Client: The target is the IrrE N-terminal-like domain-containing protein from Paucilactobacillus: MDDIVIDLCNYAMKHNIGFILTKHLDSSTVAAANTESRTIIVNTNYKDKRQIPLQFAHEIGHIVNGDHSMRALYFTPSRYGIELKANITALNLLAPYYLEDKPDEYVDVDSFMEMFAVPEHLRDAAEQVLYSND

The starting minibinder is: MTEEEINSILANPLTLRPRIKKRKRKDDNGDDIVVFRFRYRSKDGIVIRQSLYFNKDGLIVEVEVSLLKLKRR

Backbone model:
């Protein structure tokens, strides 16, 4: 199990979020959250293993952002609405792992996006997360 | 498993009482590990078990999920 995914499990536990990490799903099945039960399912059999932490962090983002839906919220790289907010929260959760022990001159949004297979629709959000040094 | 079966599990994660089982195991440093096991049953009869492995500081260090039963009715 990826150390980043385990750290996200501990983050979820700290925030009273339930999770199920399973390989018993089709390789194309993305992560999903039930915001009413505060429970996330993550497909550890997902075809691109690099994206598993992003999908998990995205669903955590829905719950910690207070999003509410009567239907499961599936991972999507949407640039709008509650999905964009969830993706920004996810990228903020992941950025420290990319930045760990990295000098500023080596910080590059392309390598961040490659590390977690961040979809191109989210490039502007990834740049905001990495380069916004407020 | 199908997406609908997983959504059924997500909708009702407390259909089975969690079985909490304390088991001793060692991490790479020789420290004790405590294992908590949970069972979940969907309305379609799927049973999965998730095991959470905690170190001495109360942090998860491993997660495991197994299919225990598939039901067709």
């Amino acid at each position: 199990m990826d150390d980043i995914v385990i750290d996200l499990c501990n983050y979820a536990m700290k925030h009273n979020i339930g999770f199920i990490l399973t390989k018993h799903l089709d390789s194309s099945t993305v992560a999903a959250a039930n915001t009413e039960s505060r429970t996330i399912i993550v497909n550890t059999n997902y075809k691109d293993k690099r994206q598993i932490p992003l999908q998990f962090a995205h669903e955590i983002g829905h719950i910690v952002n207070g999003d509410h839906s009567m239907r499961a919220l599936y991972f999507t790289p949407s640039r709008y609405g509650i999905e964009l907010k969830a993706n920004i929260t996810a990228l903020n959760l992941l950025a420290p792992y990319y930045l760990e022990d990295k000098p500023d001159e080596y910080v590059d949004v392309d390598s961040f996006m490659e590390m977690f297979a961040v979809p191109e629709h989210l490039r502007d959000a990834a740049e905001q997360v990495l380069y916004s040094n407020d | 498993m199908t997406e609908e079966e997983i959504n059924s599990i997500l909708a009702n994660p407390l259909t089975l009482r969690p079985r909490i089982k304390k088991r001793k195991r060692k991490d790479d440093n020789g420290d004790d590990i405590v294992v908590f096991r949970f069972r979940y049953r969907s309305k379609d009869g799927i049973v999965i078990r998730q095991s959470l492995y905690f170190n001495k500081d109360g942090l998860i260090v491993e997660v495991e999920v197994s299919l225990l039963k598939l039901k067709r009715r």

Consultant: All structures and binding effects discussed here are computed, not measured.

Client: What does I6H/L10I/L67M do to the binder?

Consultant: The candidate ranks about level with the start, which remains the working design. In binder helix 1, H6 keeps target L25 and adds T29 and I41. I10 fills the same patch as leucine, around target A32, T39 and I41, but loses a backbone hydrogen bond to S37. In strand 4, M67 still lies against target H24.

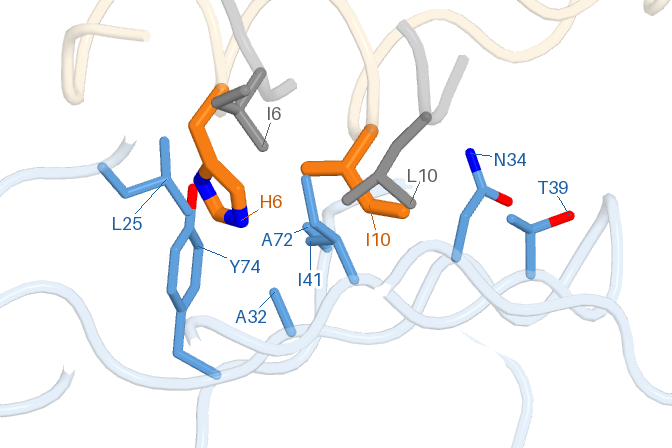
Binder L10I and I6H near target L25, A32, N34 and I41, with old side chains gray, new ones orange and target residues blue. In every panel, a dashed line is a polar contact in that particular model; the description keeps to bonds found in a majority of the models.

Client: How about I6T/P13G/I60S?

Consultant: It ranks lower and is dropped. Binder loop residue I60 rests against target C9, N10, M13 and F19, whereas small, polar serine finds no lasting contact. T6 trades target L25 for I41, and G13 only grazes S37 and T39. The binder shifts, and its L52 and F54 leave target F19 and M13. Lost nonpolar contact is a plausible cause.

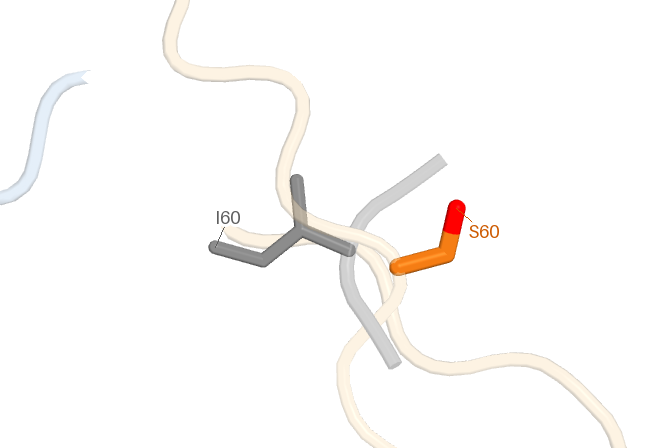
Binder I60S, with the old binder laid onto the new pose and no target residue close enough to draw.

Client: And I60R/V63M/V65N?

Consultant: The modelled interface deteriorates sharply, so we keep the start. The original strand 4 valines both touch target L21, and I60 covers a largely nonpolar patch. Extra bulk, charge and polarity may suit these surfaces poorly, but there is no reliable pose to show which replacement matters.

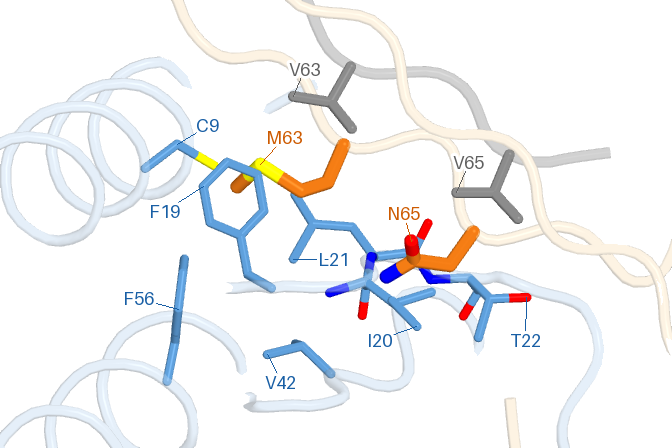
Binder V63M and V65N laid onto the earlier pose, near target F19, L21 and T22.

Client: What happens with I48E/F54Y/I60A?

Consultant: The ranking holds steady, and nothing carries forward. In strand 3, binder I48 only skims target I20, while E48 hydrogen-bonds to T22 and the K23 backbone. Y54 keeps target M13. A60 loses the isoleucine's packing but retains its backbone hydrogen bond to target N10. The new polar contacts may offset that loss.

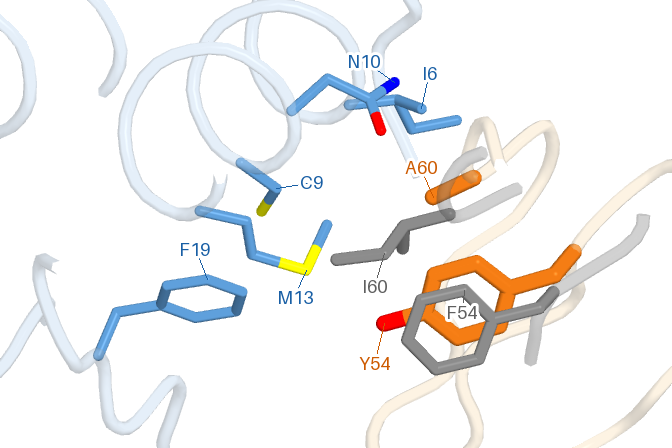
Binder I60A and F54Y beside target C9, N10, M13 and F19.

Client: Where does L10Y/Y40A/I60S land?

Consultant: It ranks far lower and is discarded. Alanine removes the strand 2 ring that rests on target I20, serine strips the nonpolar side chain from binder position 60, and tyrosine may crowd the patch around target I41. With no dependable placement predicted, these remain inferences.

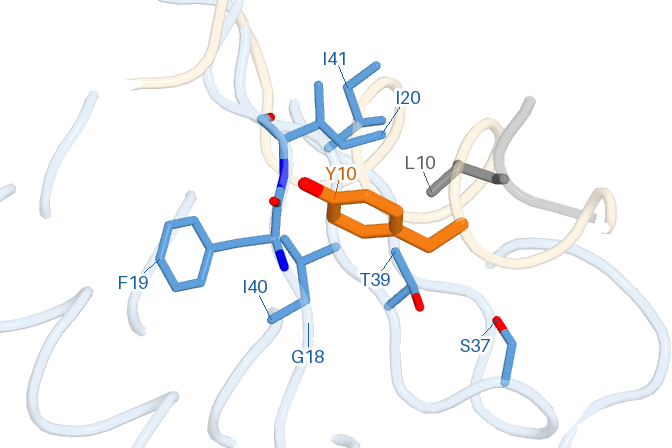
Binder L10Y laid onto the earlier pose, near target S37, T39, I40 and I41.

Client: What about Y40F/L52R/E62Q?

Consultant: The modelled interface is essentially unchanged, and the start stays. Binder F40 meets target I20 as tyrosine does, suggesting that the hydroxyl is dispensable. In strand 3, R52 keeps leucine's contact with target F19, perhaps through its hydrocarbon stem. Binder position 62 only brushes target I6 either way.

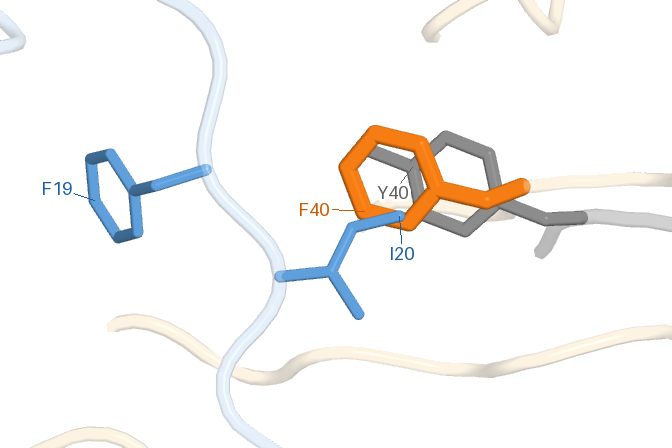
Binder Y40F beside target F19 and I20.

Client: How does I9E/Y40F/I60Y fare?

Consultant: It ranks much lower, with no trustworthy pose, and is set aside. Y40F is tolerated in the previous candidate, so suspicion falls on the others. Binder E9 puts a charge where isoleucine skims the nonpolar target I20, and Y60 may be too bulky for the patch beside target M13.

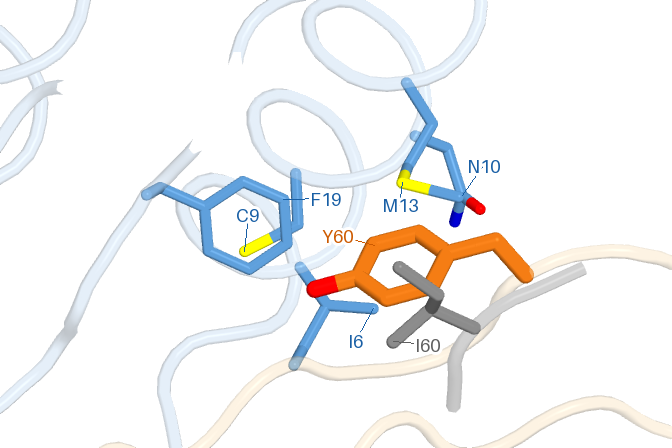
Binder I60Y laid onto the earlier pose, near target C9, N10, M13 and F19.

Client: And A11G/P13G?

Consultant: There is no real change in rank, so the working design stands. Binder position 11 only grazes target N34 before and after. In the loop following helix 1, G13 gives up proline's contact with target S37, while binder I6 picks up T29. Neither replaced side chain appears essential.

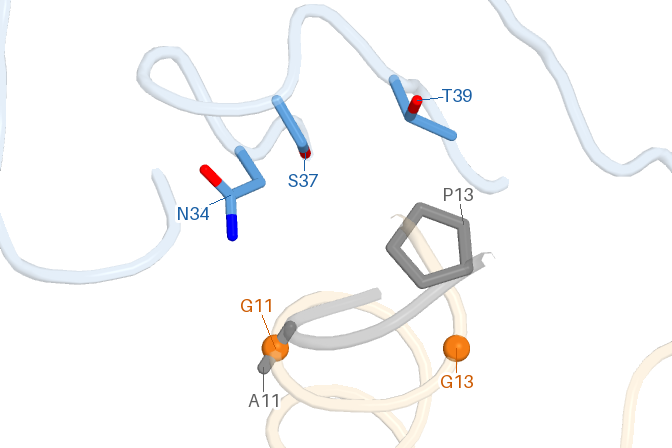
Binder A11G and P13G near target N34, S37 and T39.

Client: What comes of N7R/Q50S/V61L?

Consultant: The modelled interface deteriorates, and we leave this candidate behind. Binder R7 preserves asparagine's hydrogen bond to target Y74, and position 61 stays marginal near target I6. The visible loss is in strand 3: Q50 hydrogen-bonds to the backbone of target F19 and L21, while S50 makes no stable contact. Serine is probably too short, though it is not tested alone.

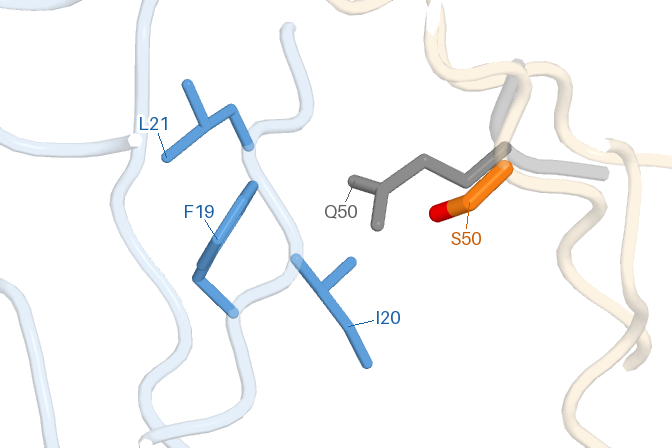
Binder Q50S beside target F19, I20 and L21.

Client: How about L10K/Q50L/L67K?

Consultant: It ranks about the same and is not adopted. The binder repositions, with K10 leaving leucine's patch and only grazing target A72. L50 replaces glutamine's hydrogen bonds with packing against target L21, and K67 gives up target H24 for a faint touch on K23. The contacts do not explain why the ranking survives such losses.

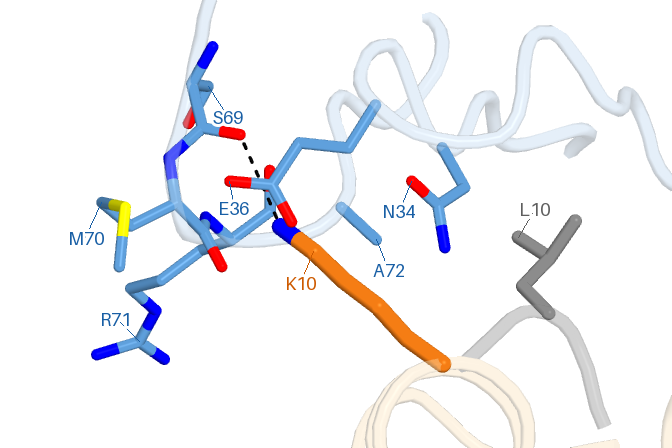
Binder L10K, with the old binder laid onto the new pose, near target N34, R71 and A72.

Client: What does M1L/Q50Y/I60N give?

Consultant: The modelled interface deteriorates severely, leaving the start in place. Binder M1 originally touches target L25, and leucine is a mild substitute. More likely, Y50 fits poorly against the target's F19–L21 strand, or polar N60 mismatches the isoleucine's patch. No credible pose emerges to settle it.

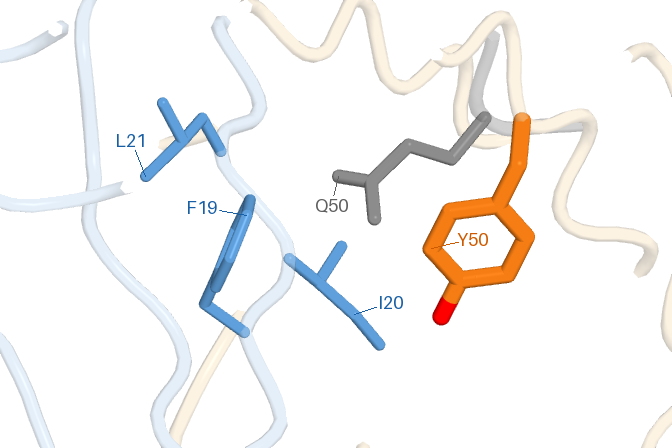
Binder Q50Y laid onto the earlier pose, beside target F19, I20 and L21.

Client: And K21T/V61I/V65E?

Consultant: This candidate ranks higher and becomes the working design. Binder E65 keeps valine's packing on target L21 and T22, and adds hydrogen bonds to T22, K23 and H24 and a salt bridge to K23. A carboxylate suits that polar, basic stretch, making it the likeliest contributor, although it is not isolated. Binder position 21, in strand 1, still has no lasting target contact, and 61 remains marginal.

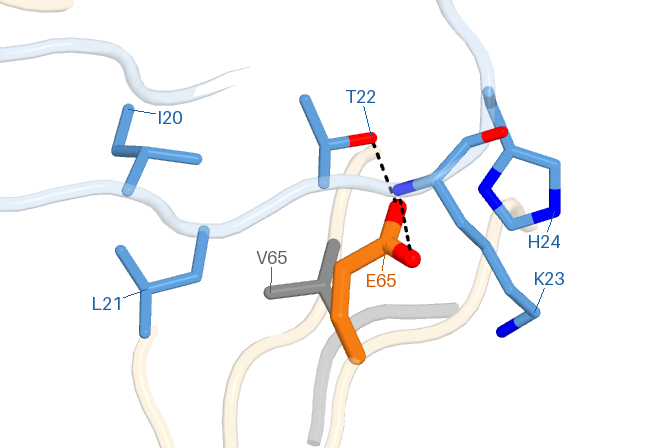
Binder V65E beside target L21, T22, K23 and H24.

Client: On that design, what does L10F/Q50R/L67M do?

Consultant: It ranks lower, so none of it is kept. Binder F10 touches more surface than leucine, including target A33 and A72, but loses the backbone hydrogen bond to N34. R50 abandons the bonds to the target's F19 and L21 backbone and lies against I20 instead, and binder Y40 loses that residue. M67 keeps target H24. Broader contact apparently fails to repay the lost hydrogen bonds.

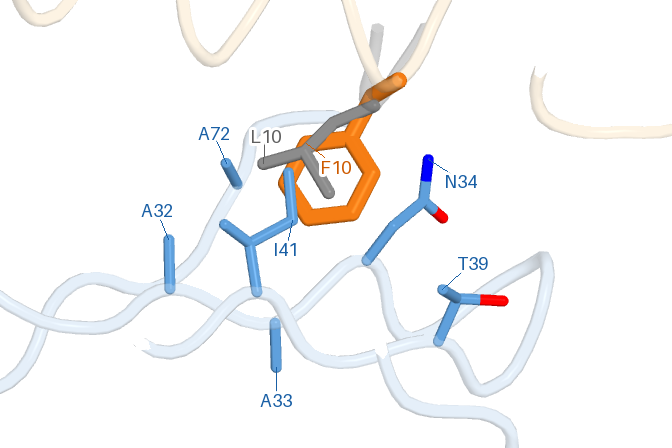
Binder L10F among target A32, A33, N34, T39, I41 and A72.

Client: What about L16R/R17H/Q50N?

Consultant: The modelled interface improves, and all three replacements join the working design. Binder N50 loses glutamine's bond to target F19, but keeps the one to the L21 backbone and now packs against that residue. The shorter amide may fit more snugly. Binder L10 also gains target A33, S37 and I40, while E65 loses a backbone bond to K23. Loop positions 16 and 17 have no persistent target contact before or after, but could act indirectly.

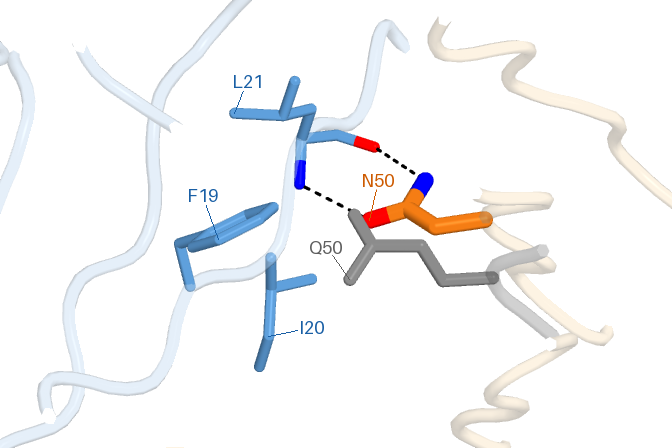
Binder Q50N beside target F19, I20 and L21.

Client: How does N7K/A11S/E65P compare?

Consultant: It ranks below the working design and is dropped. Binder K7 loses asparagine's hydrogen bond to target Y74, and S11 loses alanine's faint contacts with N34 and S37. P65 touches target L21 in place of T22 and K23. Proline lacks both the charge and a backbone NH, so it may also disturb strand 4.

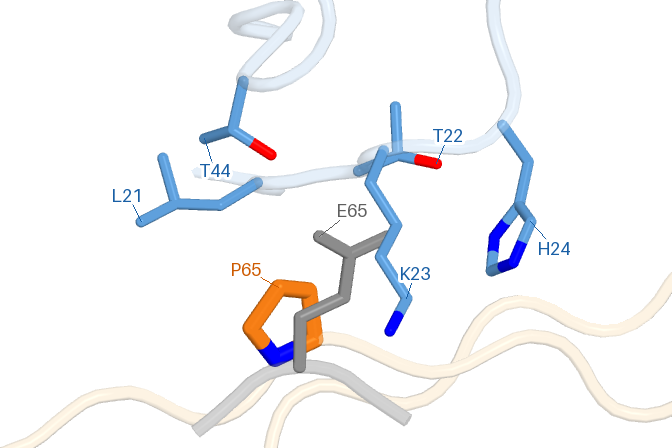
Binder E65P near target L21, T22, K23 and H24.

Client: And E3K/I9L?

Consultant: The candidate ranks higher, and both helix 1 replacements are kept. Binder L9 rests firmly against target I20, which isoleucine only skims, and binder I60 regains target M13. K3 lies against target Y74 just as glutamate does. Closer nonpolar packing may explain the gain, though the charge reversal could contribute.

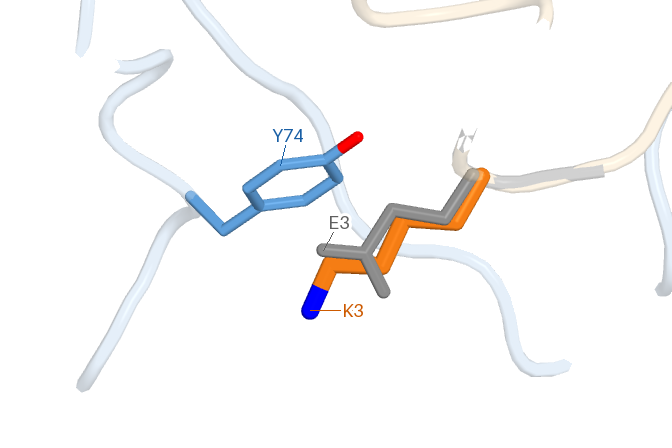
Binder E3K beside target Y74.

Client: Which design is best overall?

Consultant: This last one, carrying E3K/I9L/L16R/R17H/K21T/Q50N/V61I/V65E. It ranks far higher than the start, and its interface is predicted with confidence: MTKEEINSLLANPLTRHPRITKRKRKDDNGDDIVVFRFRYRSKDGIVIRNSLYFNKDGLIIEVEESLLKLKRR

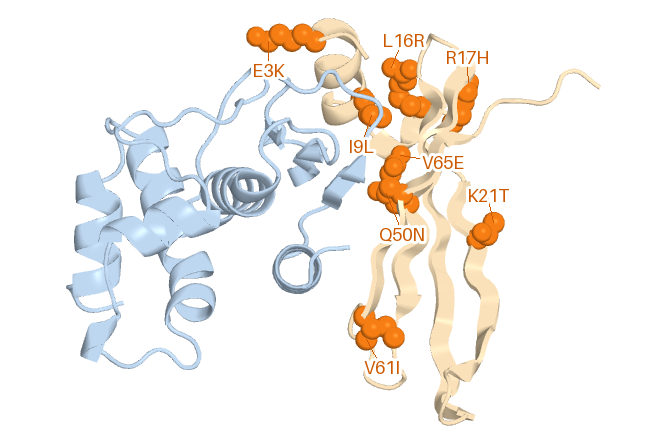
The whole final complex, with the target pale blue, the binder pale orange and side chains that differ from the start as orange spheres.

Client: What does this target want from a binder?

Consultant: The predictions favor nonpolar packing bordered by well-placed polar groups, though every replacement is judged in combination. Binder helix 1 supplies leucine at 9 for target I20 and at 10 for the patch around A32 and I41, with a hydrogen-bonding residue at 7 for Y74. In the binder's sheet, an aromatic ring at 40 also covers target I20, while L52 and F54 meet target F19 and M13. Binder position 50 favors an amide that reaches the target's L21 backbone, and 65 favors glutamate beside T22 and K23.

Isoleucine is the safest choice at binder position 60, against target C9, N10 and M13. Alanine is tolerated in one combination, but every candidate with serine, asparagine, arginine or tyrosine there ranks lower. The predictions also argue against aromatic rings at binder position 10, glutamate at 9, serine, arginine or tyrosine at 50, and proline at 65.